Biochemist: What surface does this nanobody cover on its target, a 4Fe-4S ferredoxin-type domain-containing protein from Chloroflexota?

The target sequence is: MTLAVPANRRAMLDRMTGQYSRDIIVDATRCSACMKCVEACKVAIAHEHPTREPVARITIKPAASEGSLHLPLLCRNCAEAPCVVACMTACRIRDGSGWVTTDYSRCVGCWMCVMTCPFGAIEAVHEEGLARKCDGCTSYDIPPCVAVCEPGALQVASYGNFAHERRQRFGARARSTSLPG

The starting nanobody is: QVQLVESGGGVVQTGDSLMLSCTVSGHISSSAIIGWFRQTPRKQREFVAAIMWEIGLPIYGNSVKGRFTVSRDNAKNMVYLRMNSLKPEDTAVYFCAVLGYGGYRVYHPDDYDYWGQGTQVTVSS

Structure prediction before any mutation:
Amino acid sequence: MTLAVPANRRAMLDRMTGQYSRDIIVDATRCSACMKCVEACKVAIAHEHPTREPVARITIKPAASEGSLHLPLLCRNCAEAPCVVACMTACRIRDGSGWVTTDYSRCVGCWMCVMTCPFGAIEAVHEEGLARKCDGCTSYDIPPCVAVCEPGALQVASYGNFAHERRQRFGARARSTSLPG
Amino acid sequence: QVQLVESGGGVVQTGDSLMLSCTVSGHISSSAIIGWFRQTPRKQREFVAAIMWEIGLPIYGNSVKGRFTVSRDNAKNMVYLRMNSLKPEDTAVYFCAVLGYGGYRVYHPDDYDYWGQGTQVTVSS
Repeated sequence: MTLAVPANRRAMLDRMTGQYSRDIIVDATRCSACMKCVEACKVAIAHEHPTREPVARITIKPAASEGSLHLPLLCRNCAEAPCVVACMTACRIRDGSGWVTTDYSRCVGCWMCVMTCPFGAIEAVHEEGLARKCDGCTSYDIPPCVAVCEPGALQVASYGNFAHERRQRFGARARSTSLPG
Repeated sequence: QVQLVESGGGVVQTGDSLMLSCTVSGHISSSAIIGWFRQTPRKQREFVAAIMWEIGLPIYGNSVKGRFTVSRDNAKNMVYLRMNSLKPEDTAVYFCAVLGYGGYRVYHPDDYDYWGQGTQVTVSS
């Protein structure tokens, strides 16, 4: 490319080709439900907005039974983002960071994005009249929720690289063990 | 281009407290993560604690949780590790370090690019 591609278009091109690497990946098989990610998110929000009660943009759905998975739930930064399509005031936009972010000055509290998110990742903050969601903490070198996650249930990566590494791990296990029982 | 200098090490008794300091010079990101590691002979460096510089978020290793406190002073470009209720197993050389570009494994020393020279802490019984 002899001309500069605008940053938001480059991020979109990278997603289409699997090169975008600033998504927050969830490996639920590693989650211990320690809640450190929820608390770290609140600390970051309190730092940015010290005059209000912080509400985390990540939640942990605990395992329903022994042997099932704890599930971290947060914005998935969808390539075809339903929340962008649903927003009638265009306050949900994909910016140069590649994350769907929000211009809260345009939010009118209609809750359409809350209703259309398939992951329940958007919080209706009634006392503010605003619908708030995770912005990927792209201004951070590493998102606080990822930084505190010792087991590696949360990672900053690309989906393609994560899937490749998962296949390698499965392949190594299959070759190197006698199967149990 | 980042330089780190630890200080405050010494010999103390079991149950004592000690505070280590790390002076950070050079350019660091406001969202930088500065970690404390410790090493005994013949072992790999063990994660002790870290702090996210701008927001002051502390991160602790399991073996030191509840006993150690990490903090920072933005005006002095310093990170502190206050160690309370010291045990003989806390005896080690303590290092401060900065998480490298593209690194995200806060608990793993391999992701840290810049290291101080270390300061010895010895806890006698």

Structural biologist: It covers a largely nonpolar helical patch, including target A40, V43, P144, A147 and V148, and the adjoining loop of Y140, D141 and I142. Numbering is sequential along each chain, with no antibody scheme. All structures and binding changes here are computed predictions, not laboratory measurements.

Biochemist: Call the best design so far the template. How does a mutant with the nanobody substitutions S31D, I55L and I59E compare?

Structural biologist: It comes out far behind in the prediction, with no reliable pose. In the template, S31 hydrogen-bonds to target D141, while both isoleucines cover the helical patch. Carboxylates beside an aspartate and on nonpolar surface look unfavorable, but the three effects can't be separated.

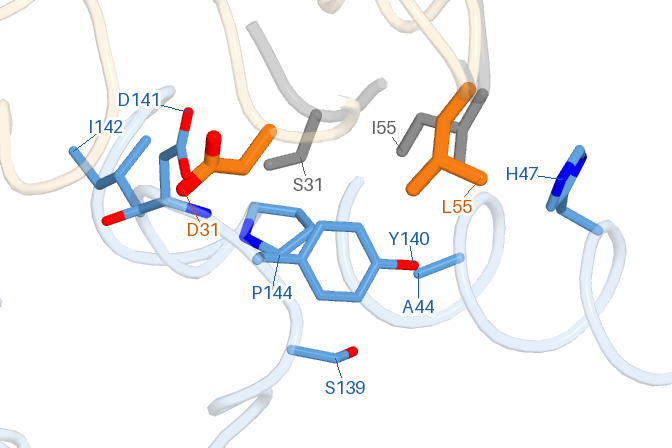
I55L and S31D laid onto the template's pose near target A44, H47, Y140 and D141, with old side chains gray, new ones orange and target residues blue. Only one of the repeated predictions is pictured each time, with dashes for its possible hydrogen bonds; the text goes by what most predictions agree on, which may be fewer bonds.

Biochemist: What about I59G alone?

Structural biologist: That is expected to reduce affinity greatly. Binder I59 rests against target A147 and V148, and glycine has no side chain to cover them, which may be why the mutant can't be placed confidently.

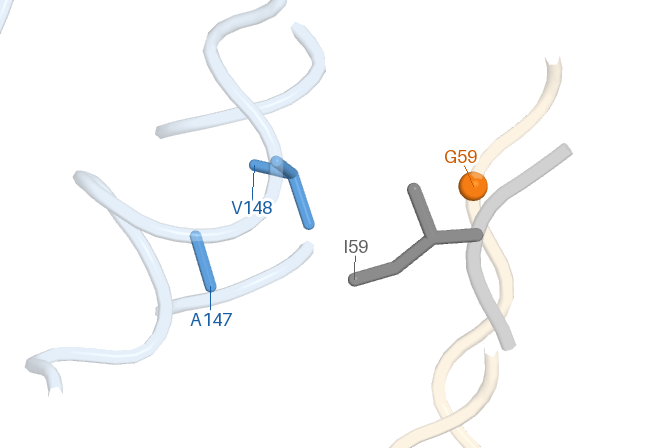
I59G beside target A147 and V148.

Biochemist: And A32F, I33T and V106P together?

Structural biologist: This mutant is predicted to bind more tightly and becomes the template. Binder V106 meets target A147, whereas proline reaches I142 too. T33 only grazes I142, where isoleucine packed, and F32, like alanine, hardly meets target D141. Binder Y107 gains packing on V148, while binder M52 loses Y140. Proline may also stiffen CDR3, but no single substitution can take the credit.

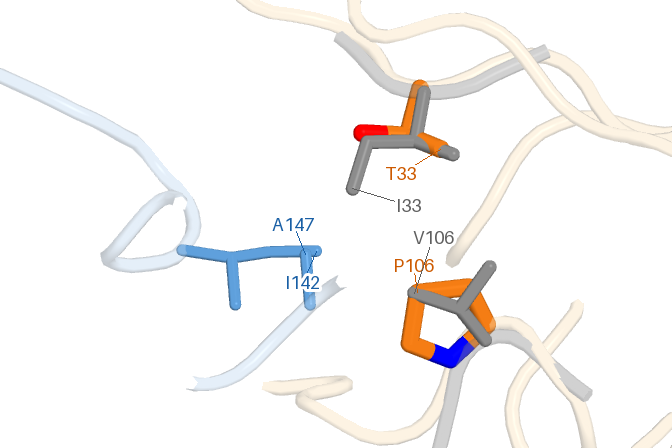
V106P and I33T with target I142 and A147.

Biochemist: How do F32L, T33G and L57A fare?

Structural biologist: They fall far behind in the prediction, leaving the pose uncertain. Binder L57 nestles among target A40, V43, P144 and V148, a space alanine probably can't fill. The CDR1 substitutions may contribute too.

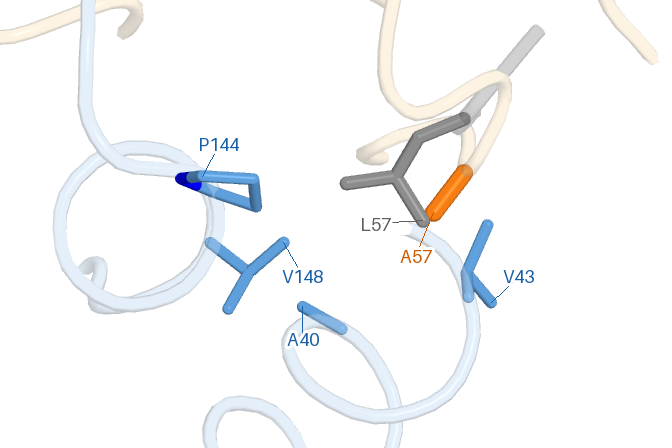
L57A laid onto the template's pose, with target A40, V43, P144 and V148.

Biochemist: What does Y101P do?

Structural biologist: The mutant is predicted to bind more weakly. Neither residue at this CDR3 position touches the target consistently, so contacts don't explain it.

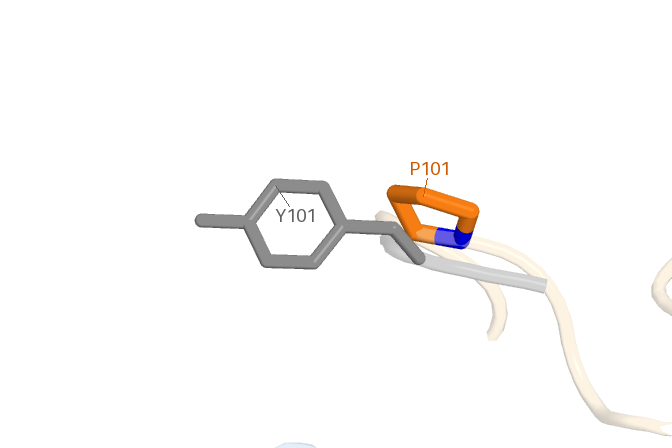
Y101P, with no target residue near enough to draw.

Biochemist: And Y107K?

Structural biologist: It is expected to reduce affinity sharply. Binder Y107 hydrogen-bonds to the backbone of target V148 and lies against V148 and E150. Lysine yields no dependable pose, suggesting that a charge complementary to E150 can't replace the ring and hydroxyl.

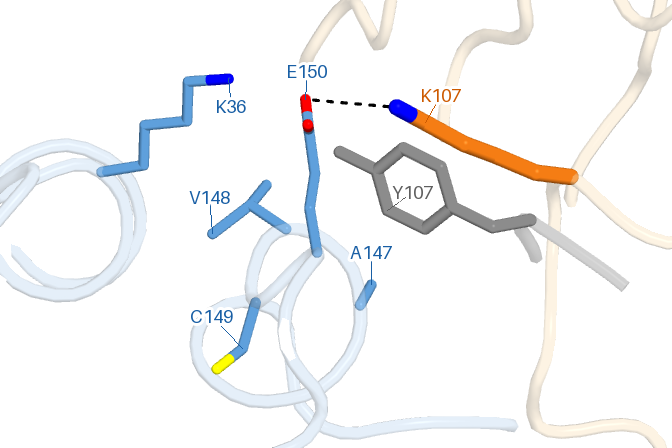
Y107K near target K36, V148 and E150.

Biochemist: What happens with S31L, L57R and L99Y?

Structural biologist: The prediction puts that mutant far behind, without a trustworthy pose. It removes the hydroxyl that bonds to target D141, brings charge to the nonpolar site around V43, and enlarges binder L99, which sits against target I142. Any of these could be responsible.

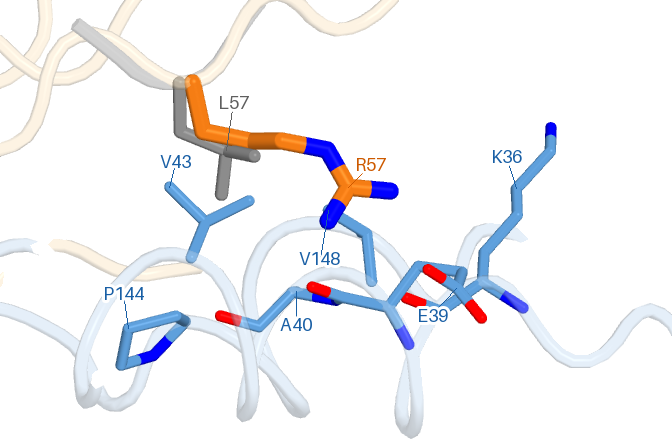
L57R laid onto the template's pose, near target A40, V43, P144 and V148.

Biochemist: How about Y104R?

Structural biologist: It is predicted to bind much more weakly. In CDR3, Y104 spans target R22, I142 and V156, whereas arginine merely brushes I142. Binder Y107 also loses its packing on V148. Lost ring contacts and a positive charge near R22 are both plausible causes.

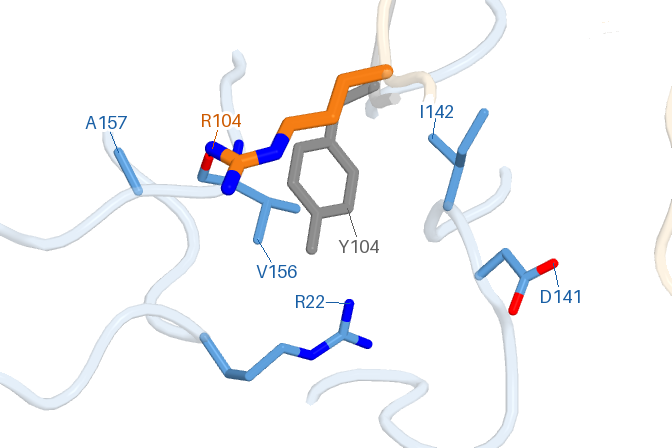
Y104R with target R22, I142 and V156.

Biochemist: And its neighbor, G103D?

Structural biologist: That comes out far behind in the prediction, with no convincing placement. Binder G103 only skims target I142, so contacts say little. The loop may need glycine's flexibility or tolerate charge poorly.

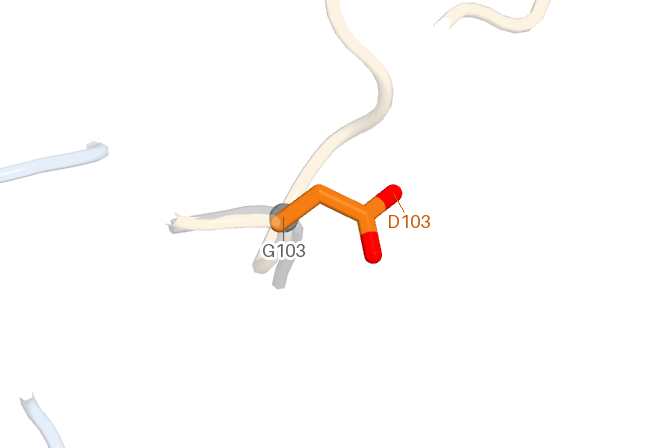
G103D, with no target residue within drawing range.

Biochemist: What of S31T, F32A and H108Y?

Structural biologist: Together they are expected to reduce affinity substantially. Yet T31 keeps the hydrogen bond to target D141, position 32 stays marginal, and position 108 still has no stable contact. Binder K65 moves near target K36, a possible repulsion, but the contacts don't clearly explain so large a drop.

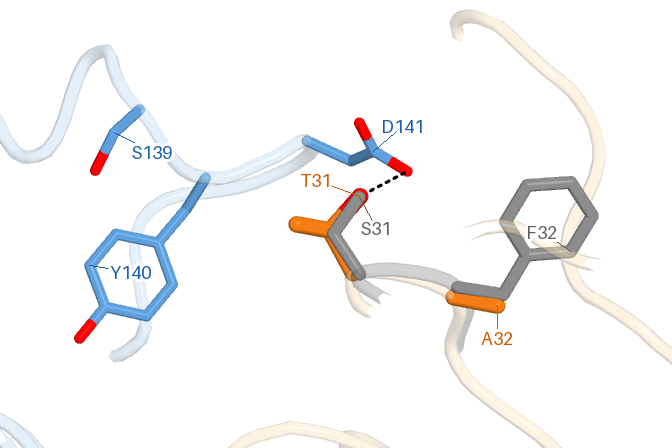
S31T and F32A beside target S139, Y140 and D141.

Biochemist: And S31E, E54S and P106L?

Structural biologist: This mutant is predicted to bind far more weakly. E31 loses serine's hydrogen bond to target D141, and L106 keeps A147 but loses I142. Position 54 remains at the fringe of target H47 and Y140. Binder L57 and Y107 also shed some packing. New hydrogen bonds from binder T33 to D141, and M52 regaining Y140, apparently don't compensate.

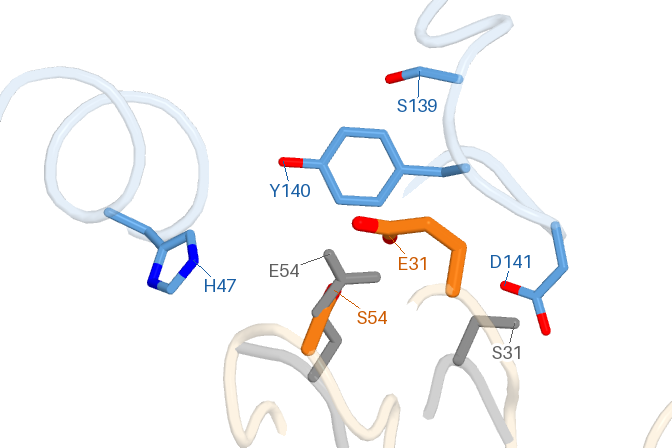
S31E and E54S near target H47, Y140 and D141.

Biochemist: How do S31L, T33Y and Y107T compare?

Structural biologist: They land far behind in the prediction, and the pose is unresolved. Leucine can't make serine's bond to target D141, tyrosine may crowd I142, and threonine is probably too short to reach V148 and E150. Their shares are unknown.

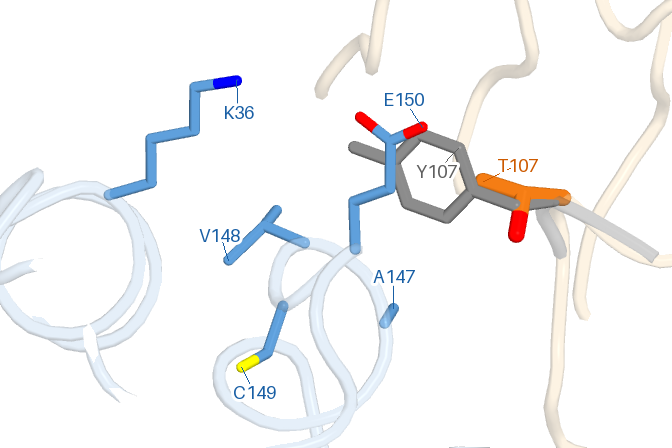
Y107T laid onto the template's pose, near target A147, V148 and E150.

Biochemist: What about S31Y by itself?

Structural biologist: It is expected to reduce affinity steeply, and no reliable pose emerges. Tyrosine keeps a hydroxyl, but on a bulky ring that probably can't fit where serine bonds to target D141.

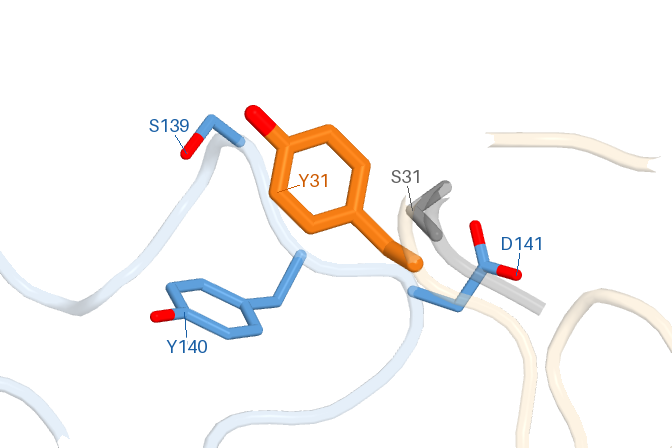
S31Y beside target S139, Y140 and D141.

Biochemist: And I28T?

Structural biologist: It comes out ahead in the prediction and is carried forward as the template. Neither residue holds a target contact, so the effect looks indirect, perhaps through CDR1 settling differently. Binder T33 gains backbone and side-chain hydrogen bonds to target D141, and binder M52 regains Y140, although Y107 loses its packing on target V148.

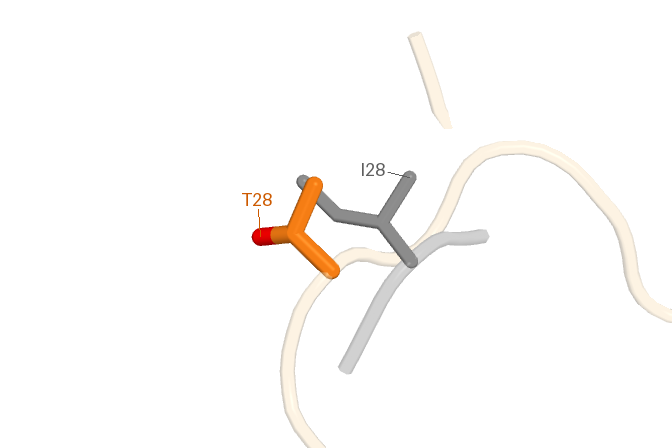
I28T, with no target residue close enough to show.

Biochemist: What does F32L do on this template?

Structural biologist: The mutant is predicted to bind much more weakly. Both residues scarcely reach target D141, but binder L99 loses its contact with I142. Phenylalanine may support the binding loops in a way leucine can't.

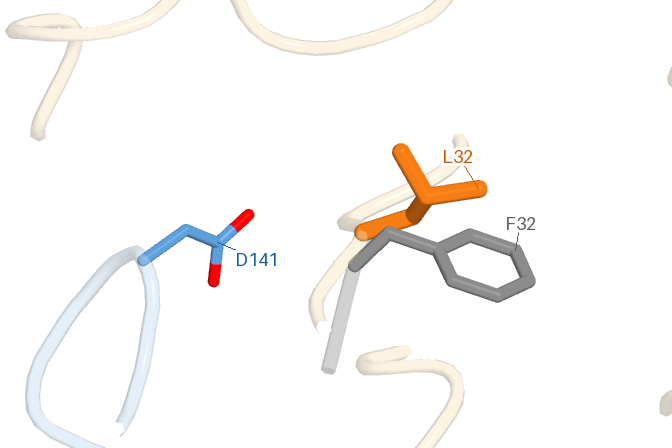
F32L near target D141.

Biochemist: And S31P, L57V and I59F?

Structural biologist: That combination comes out far behind in the prediction. P31 loses the hydrogen bonds to target D141, and V57 retains only V43 of leucine's partners. F59 reaches target V148 as well as A147, but the pose shifts and binder Y104 loses I142. The losses plausibly outweigh the gain.

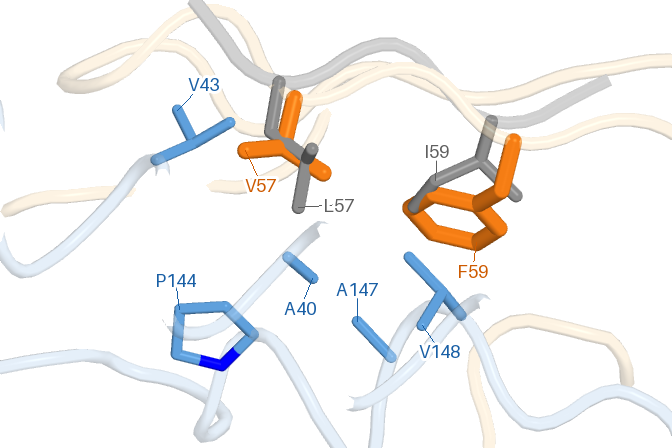
L57V and I59F with target A40, V43, P144, A147 and V148.

Biochemist: Which design is best overall?

Structural biologist: The one carrying I28T, A32F, I33T and V106P, which comes out far ahead of the start in the prediction and has a confidently modelled interface.

Its sequence is: QVQLVESGGGVVQTGDSLMLSCTVSGHTSSSFTIGWFRQTPRKQREFVAAIMWEIGLPIYGNSVKGRFTVSRDNAKNMVYLRMNSLKPEDTAVYFCAVLGYGGYRPYHPDDYDYWGQGTQVTVSS

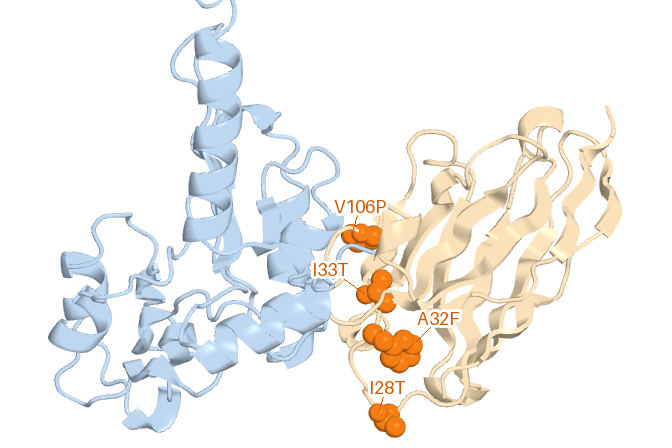
The final complex, target pale blue and binder pale orange, with side chains that differ from the start as orange spheres.

Biochemist: So what does this target want from a binder?

Structural biologist: The predictions favor small hydrogen-bonding residues at binder positions 31 and 33, facing target D141, and hydrophobic CDR2 residues, M52, I55, L57 and I59, over the helical patch. In CDR3 they favor L99 and P106 against target I142, with tyrosines at 104 and 107. They also prefer T28, F32, Y101 and G103 to the alternatives seen, despite little direct contact.

They argue against bulk at 31, stripping the side chain from 59, and swapping either contacting tyrosine for a positive residue. Acids at 31 or 59 and a smaller or charged residue at 57 also look unfavorable, though that evidence comes only from combined substitutions.